The target is an outer membrane lipoprotein from Nitrospirota, or possibly one domain of it.

Target sequence: MEMKKSTWRKGVILSILALLLTSPLMAEENPYDKAVRAYMKKDFRTAVKYLKEYVAQKPDAQAYYLLGYALYKQKRHAESAKYFEEAYILDPNISPVITK

Starting nanobody, numbered sequentially along the chain: EVQLVESGGGQVETGGSLRLSCQASGSLSSFESVAWFRQRPGKEREFVATIMLSTGFITYGSSVKGRFTISRDNAKSTVYLQMNSLKPEDTAVYYCYADKGTDESWGQGTQVTVSS

Co-folded model of the target and the binder:
Amino acid sequence: MEMKKSTWRKGVILSILALLLTSPLMAEENPYDKAVRAYMKKDFRTAVKYLKEYVAQKPDAQAYYLLGYALYKQKRHAESAKYFEEAYILDPNISPVITK
Amino acid sequence: EVQLVESGGGQVETGGSLRLSCQASGSLSSFESVAWFRQRPGKEREFVATIMLSTGFITYGSSVKGRFTISRDNAKSTVYLQMNSLKPEDTAVYYCYADKGTDESWGQGTQVTVSS
């Protein structure tokens, strides 16, 4: 036997452990869906957090618009205006009208 | 207090369509938003679609985008959910939700069942 049992088994164990450590990540809810749920509960701070996470992955006009609204609800008007502008750049047909 | 009455639920085959209606007891112009939520068997209530009524802004949950369409008819004080390309996983109780800024209202729900 040209190989020691312990050396061969240690290599197999390390390979098995590497496979187990690379197990699929648990499924996570889409940040957009989390943000909308938070927004509907009037948790605008949480909505802004998840919307920023979502748009960091890919620009999205509807996500930028909702982000602008969530910031408006927090009275963060300068930030709100910047995100409404981003939404309008991506979709010029999106309405920027703010409700009273 | 605003009353919300859902209708249009029922049983439909996979790939079929249904239109849900949510009729409000007052003018839609008094709301900030109207939304649809659903509760699938054994799951928590989840967002489906919303319309912000003063602006017309619309957005959808990721699982229904491209298949469902929210719309309104101000004259009938009604918000609709057109559901196309239905799948068995769309089987749920669908709830209408209205936000007036200071308070909120929920409908009693309407059952949608999508068979294979």

All structures and binding effects here are computed rather than measured, and may be mistaken.

## Tyrosine at position 54

Benchmarked against the starting design, the S54Y candidate ranks higher for predicted binding. The starting nanobody cannot be placed on the target with confidence, and the new Tyr54, in CDR2, makes no consistent contact with it, so the contacts leave the gain unexplained. This candidate becomes the current lead.

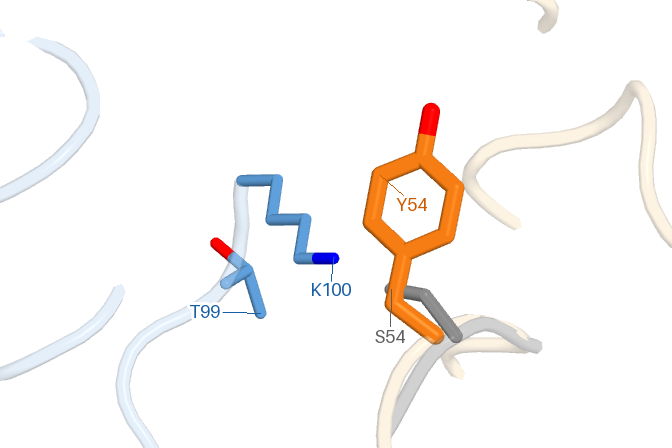
S54Y near target Thr99 and Lys100, with the old binder overlaid on the new pose; close-ups show the old side chain in gray, the new in orange and target residues in blue. Dashes in these pictures mark polar contacts in a single prediction; a bond that most other predictions lack is treated as absent in the text.

## Methionine at position 50

With T50M, the modelled association with the target seems to improve. Thr50 in CDR2 only grazes target Met40, whereas Met50 lies against both Tyr39 and Met40. The longer, flexible, nonpolar side chain probably reaches a hydrophobic helical surface that threonine is too short to cover. The substitution is carried forward.

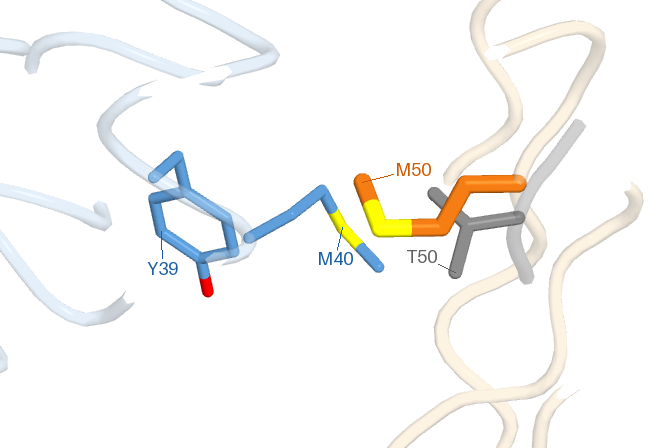
T50M beside target Tyr39 and Met40.

## Leucine at position 52

M52L improves predicted binding and is retained. Both side chains at this CDR2 position rest against target Tyr39 and Tyr69, so no new partner accounts for the difference. Leucine has fewer rotatable bonds and may settle against the aromatic rings with less loss of freedom.

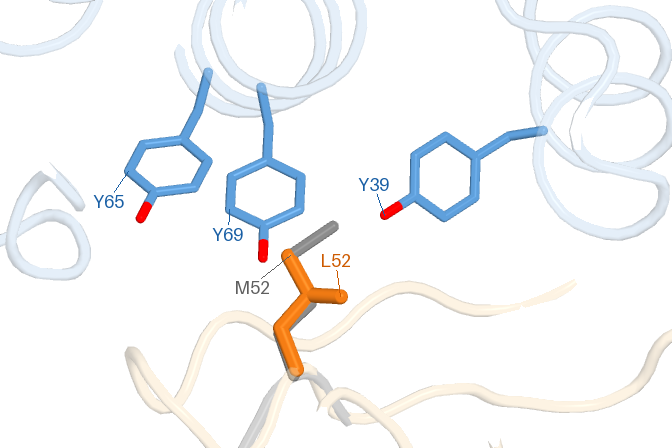
M52L with target Tyr39, Tyr65 and Tyr69, the old binder overlaid on the new pose.

## Aspartate at position 32

Compared with the current lead, the E32D candidate ranks far lower for predicted binding. The binder's Glu32, in CDR1, hydrogen-bonds to target Tyr69 and both packs against and forms a salt bridge with target Lys73. Aspartate preserves only the salt bridge. Being one methylene shorter, it apparently supplies the charge without the reach to serve both partners, and Glu32 stays.

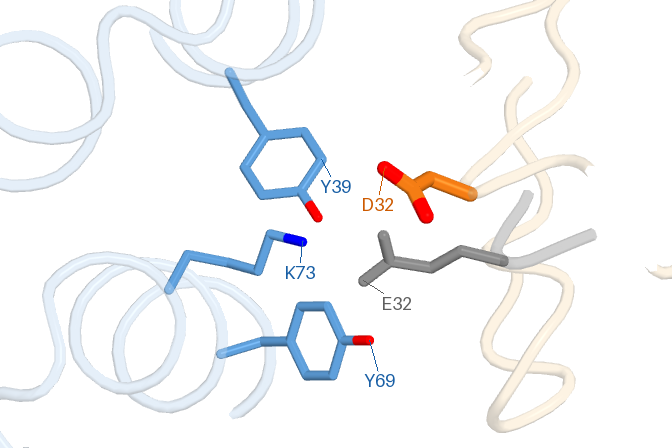
E32D with target Tyr39, Tyr69 and Lys73.

## Glutamate at position 99

With D99E, the predicted association seems to hold. Either acid at this CDR3 position forms a salt bridge with target Lys42. The binder's Glu104 gains packing and a salt bridge with the same lysine, while its Gly101 loses a backbone hydrogen bond to it. These changes may offset one another, and the current lead keeps Asp99.

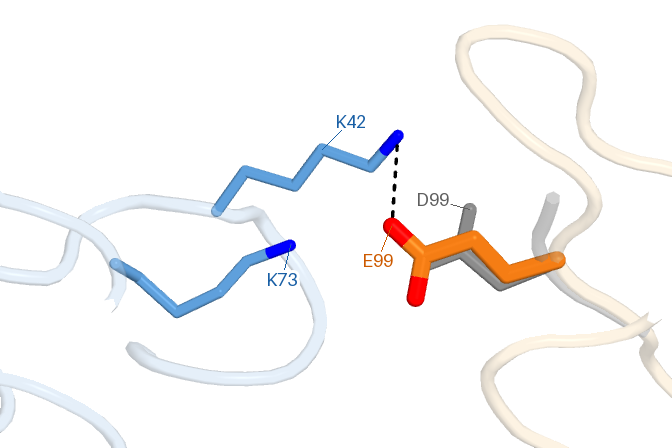
D99E with target Lys42 and Lys73.

## Glycine at position 55

T55G greatly weakens predicted binding and is discarded. Thr55 in CDR2 hydrogen-bonds to target Tyr65 and packs against target Pro96 and Ile98, whereas glycine merely brushes Tyr69, Ser95, Pro96 and Ile98. The binder also shifts, losing the hydrogen bonds from its Glu32 to target Tyr69 and from its Gly101 backbone to target Lys42. The threonine side chain thus appears to help position the whole nanobody.

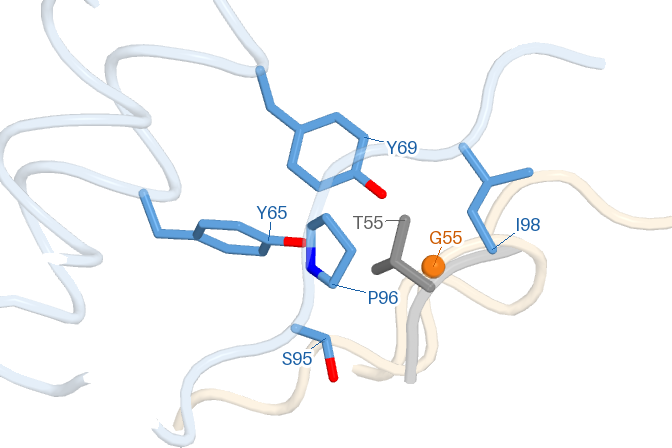
T55G among target Tyr65, Tyr69, Ser95, Pro96 and Ile98.

## Serine at position 55

Set against the current lead, the T55S candidate ranks far lower for predicted binding. Serine preserves the hydrogen bond to target Tyr65 and adds a backbone hydrogen bond to target Ser95, but gives up the packing against Pro96 and Ile98. A hydroxyl alone is seemingly insufficient. Threonine's methyl group, absent from both serine and glycine, probably contributes nonpolar contact or restrains the loop, and Thr55 remains.

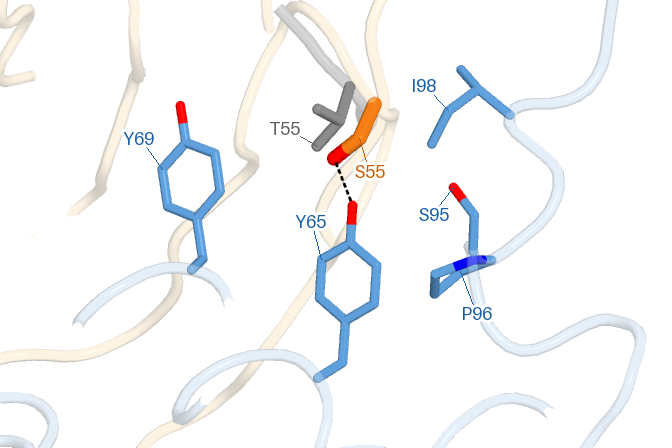
T55S among target Tyr65, Tyr69, Ser95, Pro96 and Ile98.

## Tryptophan at position 32

With E32W, the modelled association seems to deteriorate sharply. The candidate yields no reliable binding arrangement, so no contacts can be assigned to the new ring. Tryptophan is bulky and uncharged, and cannot reproduce the way glutamate pairs with target Lys73 while accepting a hydrogen bond from target Tyr69. The current lead is unchanged.

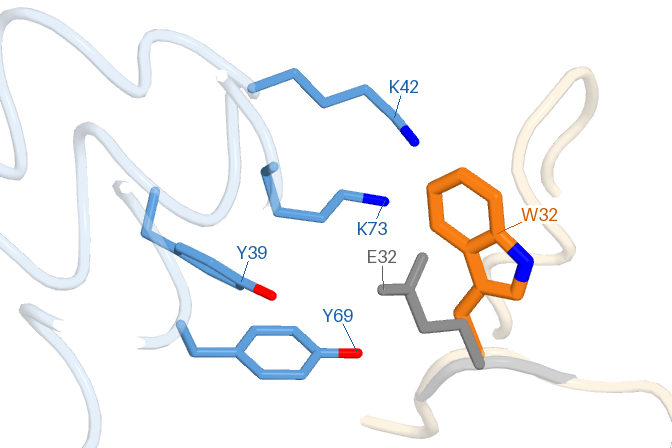
E32W overlaid on the earlier design's pose, with target Tyr39, Lys42, Tyr69 and Lys73.

## Leucine at position 58

I58L weakens predicted binding and is not adopted. This CDR2 residue hydrogen-bonds to target Gln62 through its backbone, both before and after the substitution. The contacts therefore do not explain why moving the branch point of an equally large hydrophobic side chain is unfavorable.

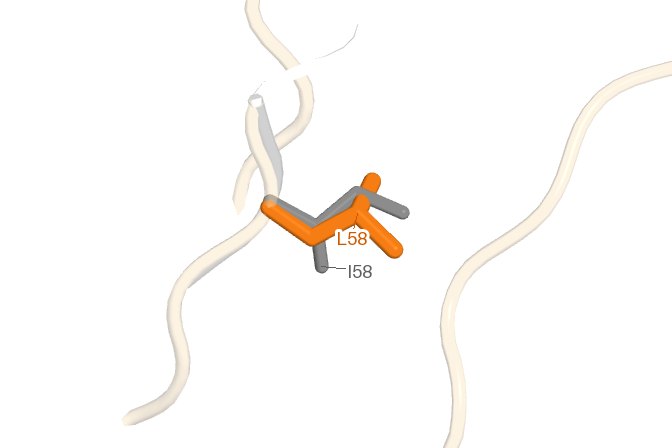
I58L, with no target residue close enough to be drawn.

## Threonine at position 58

Measured by the same prediction against the current lead, the I58T candidate ranks higher for binding. The backbone hydrogen bond to target Gln62 again persists, and the residue gains no new partner. One possibility is that a smaller, less hydrophobic side chain suits a position with nothing on the target to pack against. Thr58 is carried forward.

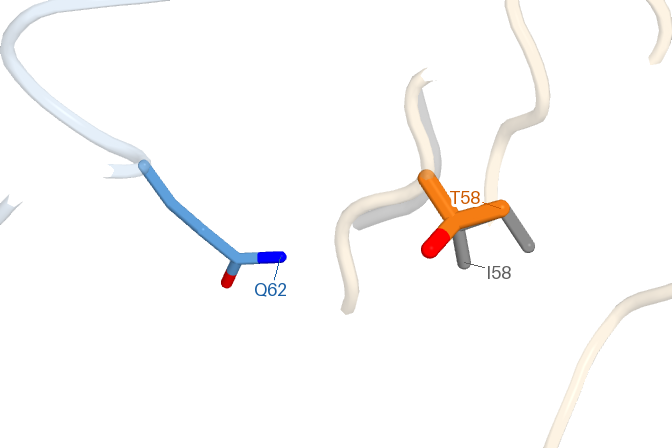
I58T beside target Gln62.

## Histidine at position 103

With D103H, the computed association seems essentially unaltered. Neither aspartate nor histidine at this CDR3 position touches the target consistently, which fits the indifference to charge and shape. Elsewhere, the binder's Tyr54 loses a contact with target Ile98 that is modelled in the current lead, at no evident cost. Asp103 is kept.

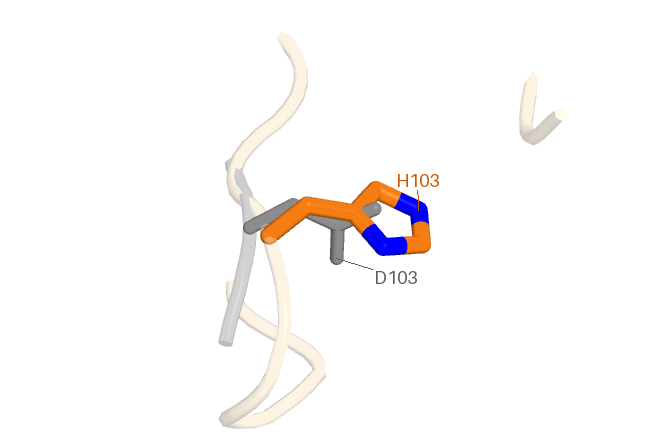
D103H, with no target residue near enough to be shown.

## Glutamine at position 59

T59Q severely weakens predicted binding. Thr59 in CDR2 hydrogen-bonds to target Tyr32, and with glutamine in its place the complex can no longer be modelled with confidence. Glutamine can also form hydrogen bonds, but its polar group lies farther from the backbone, which suggests that this site needs a compact partner. The current lead retains Thr59.

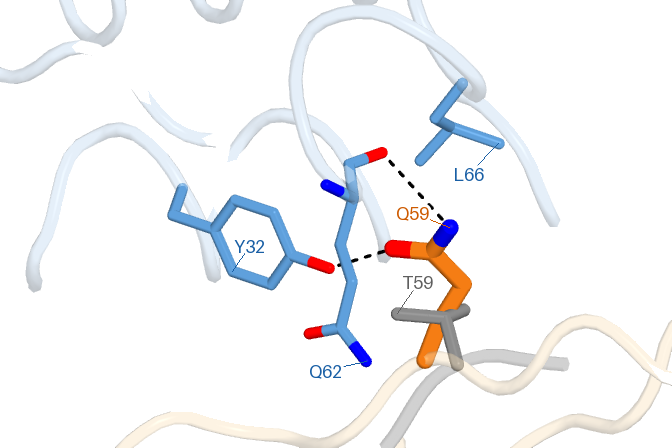
T59Q with target Tyr32, Gln62 and Leu66.

## Threonine at position 33

Relative to the current lead, the S33T candidate ranks higher for predicted binding. Ser33 in CDR1 has no lasting target contact, and Thr33 only skims target Met40. Larger changes occur elsewhere: the binder's Met50 exchanges target Met40 for Leu66, and target Lys42 gains a hydrogen bond with binder Tyr97 while losing the one with the Gly101 backbone. The added methyl group may therefore act indirectly, by adjusting the fit of its neighbors. This candidate becomes the current lead.

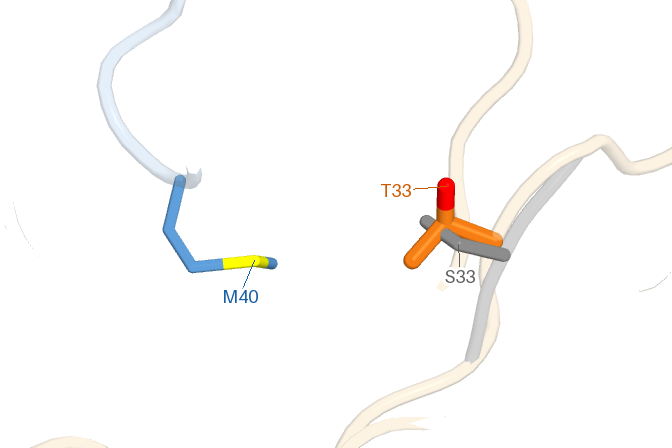
S33T beside target Met40.

## Methionine at position 52

With the reversion L52M, the predicted association seems to deteriorate. Leu52 now rests against target Tyr69 alone, while methionine reaches Tyr39 as well, and the binder's Met50 regains target Met40. However, the hydrogen bond from binder Tyr97 to target Lys42 disappears. Additional packing thus need not mean a better prediction. Leucine, favored in both comparisons at this position, stays.

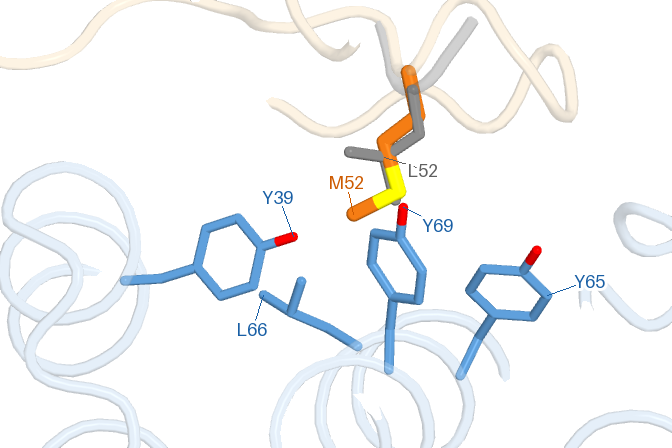
L52M with target Tyr39, Tyr65, Leu66 and Tyr69.

## Isoleucine at position 97

Y97I greatly weakens predicted binding and is set aside. Tyr97 in CDR3 packs against target Met40 and hydrogen-bonds to target Lys42, and isoleucine manages only the packing. Binder Thr33 and Ala35 gain packing with Met40, and Leu52 with target Tyr39. In exchange, the framework's Phe47 loses Met40, and its Ser62 loses both backbone and side-chain hydrogen bonds to target Asp33. The tyrosine's size and hydroxyl may together keep the framework seated.

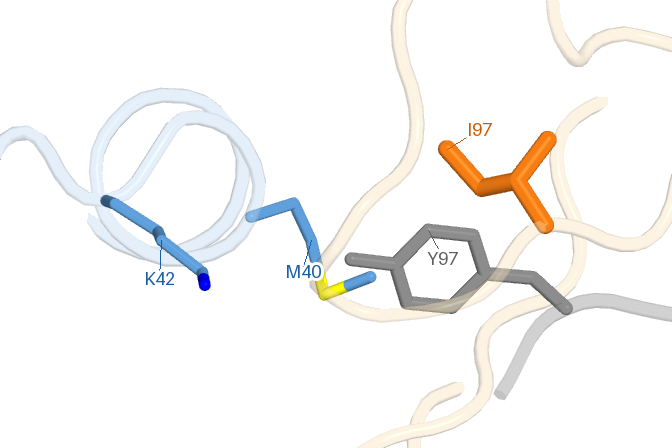
Y97I with target Met40 and Lys42.

## Isoleucine at position 32

Benchmarked against the current lead, the E32I candidate ranks far lower for predicted binding and has no dependable placement on the target. A branched hydrocarbon can supply neither the hydrogen bond to target Tyr69 nor the salt bridge with target Lys73. Since it is much smaller than tryptophan, bulk alone is unlikely to explain the losses at this position. Glu32 is retained.

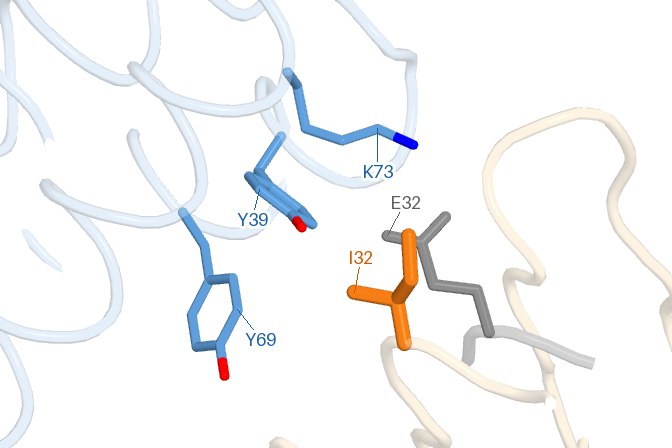
E32I with target Tyr39, Tyr69 and Lys73.

## Leucine at position 32

With E32L, the modelled association seems to deteriorate steeply, again leaving the binding arrangement uncertain. Leucine branches farther from the backbone than isoleucine but is equally unable to make polar bonds with target Tyr69 and Lys73. Together with the aspartate result, this suggests that the site needs both the charge and the length of glutamate, which the current lead keeps.

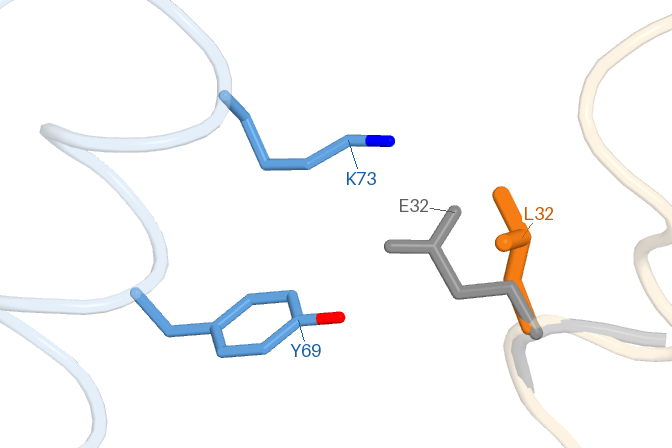
E32L overlaid on the earlier design's pose, with target Tyr69 and Lys73.

## Alanine at position 58

T58A has little effect on predicted binding. The backbone hydrogen bond to target Gln62 survives, and binder Met50 and Leu52 pick up packing against target Met40 and Tyr39, respectively, while binder Tyr97 loses its bond to target Lys42. Because alanine serves about as well, threonine's advantage over isoleucine probably reflects reduced hydrophobic bulk more than its hydroxyl. Thr58 remains.

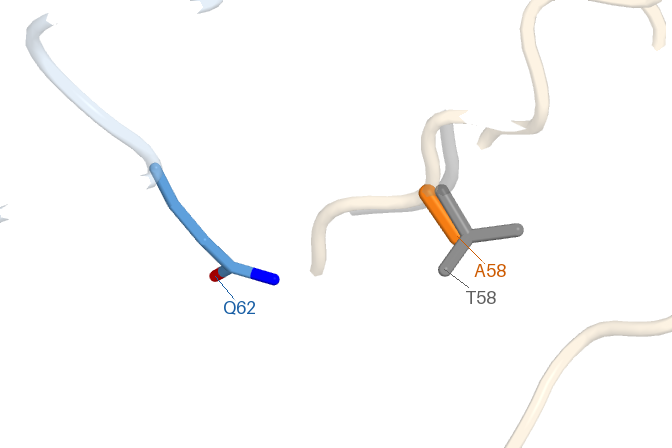
T58A beside target Gln62.

## The resulting design and what the target favors

The best design overall carries S33T, T50M, M52L, S54Y and I58T. Its predicted binding is far better than that of the starting nanobody, and its interface is modelled with confidence.

Final sequence: EVQLVESGGGQVETGGSLRLSCQASGSLSSFETVAWFRQRPGKEREFVAMILLYTGFTTYGSSVKGRFTISRDNAKSTVYLQMNSLKPEDTAVYYCYADKGTDESWGQGTQVTVSS

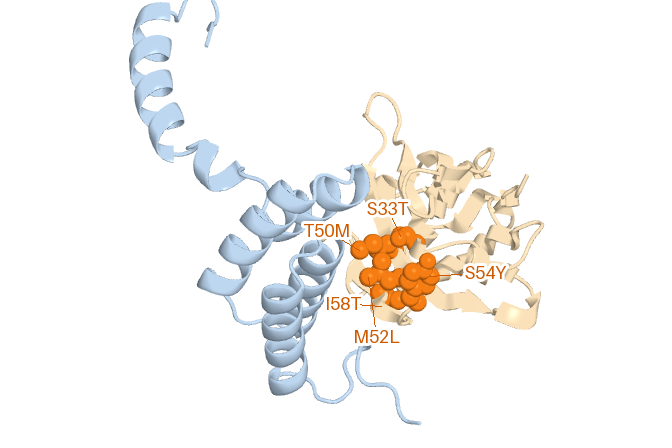
The final complex, with the target in pale blue, the binder in pale orange and the side chains that differ from the start as orange spheres.

The predictions favor hydrophobic side chains over the target's helical face. Binder Met50 covers target Tyr39 and Leu66, and Leu52 rests on Tyr69. Binder Phe37 and Phe47 meet target Met40, with Phe47 also reaching Val36. Binder Phe57 lies against target Gln62, Tyr65 and Leu66 and forms a backbone hydrogen bond with Ser95, although none of these phenylalanines is tested by substitution.

Around this patch, the predictions favor polar groups of particular reach. The binder is best served by glutamate at 32 for target Tyr69 and Lys73, threonine at 55 for Tyr65, threonine at 59 for Tyr32, and tyrosine at 97 for Met40 and Lys42. Either acid at binder position 99 pairs with target Lys42, and the untested binder Ser62 hydrogen-bonds to target Asp33. Position 58 engages target Gln62 through its backbone and does best with a small side chain. Binder Thr33 and Tyr54 are favored without a firm contact of their own, and position 103 tolerates histidine.

The predictions argue against shortening Glu32 or making it hydrophobic, trimming Thr55, lengthening Thr59 to glutamine, and replacing Tyr97 with isoleucine. Less strongly, they disfavor methionine at 52 and large aliphatic residues at 58.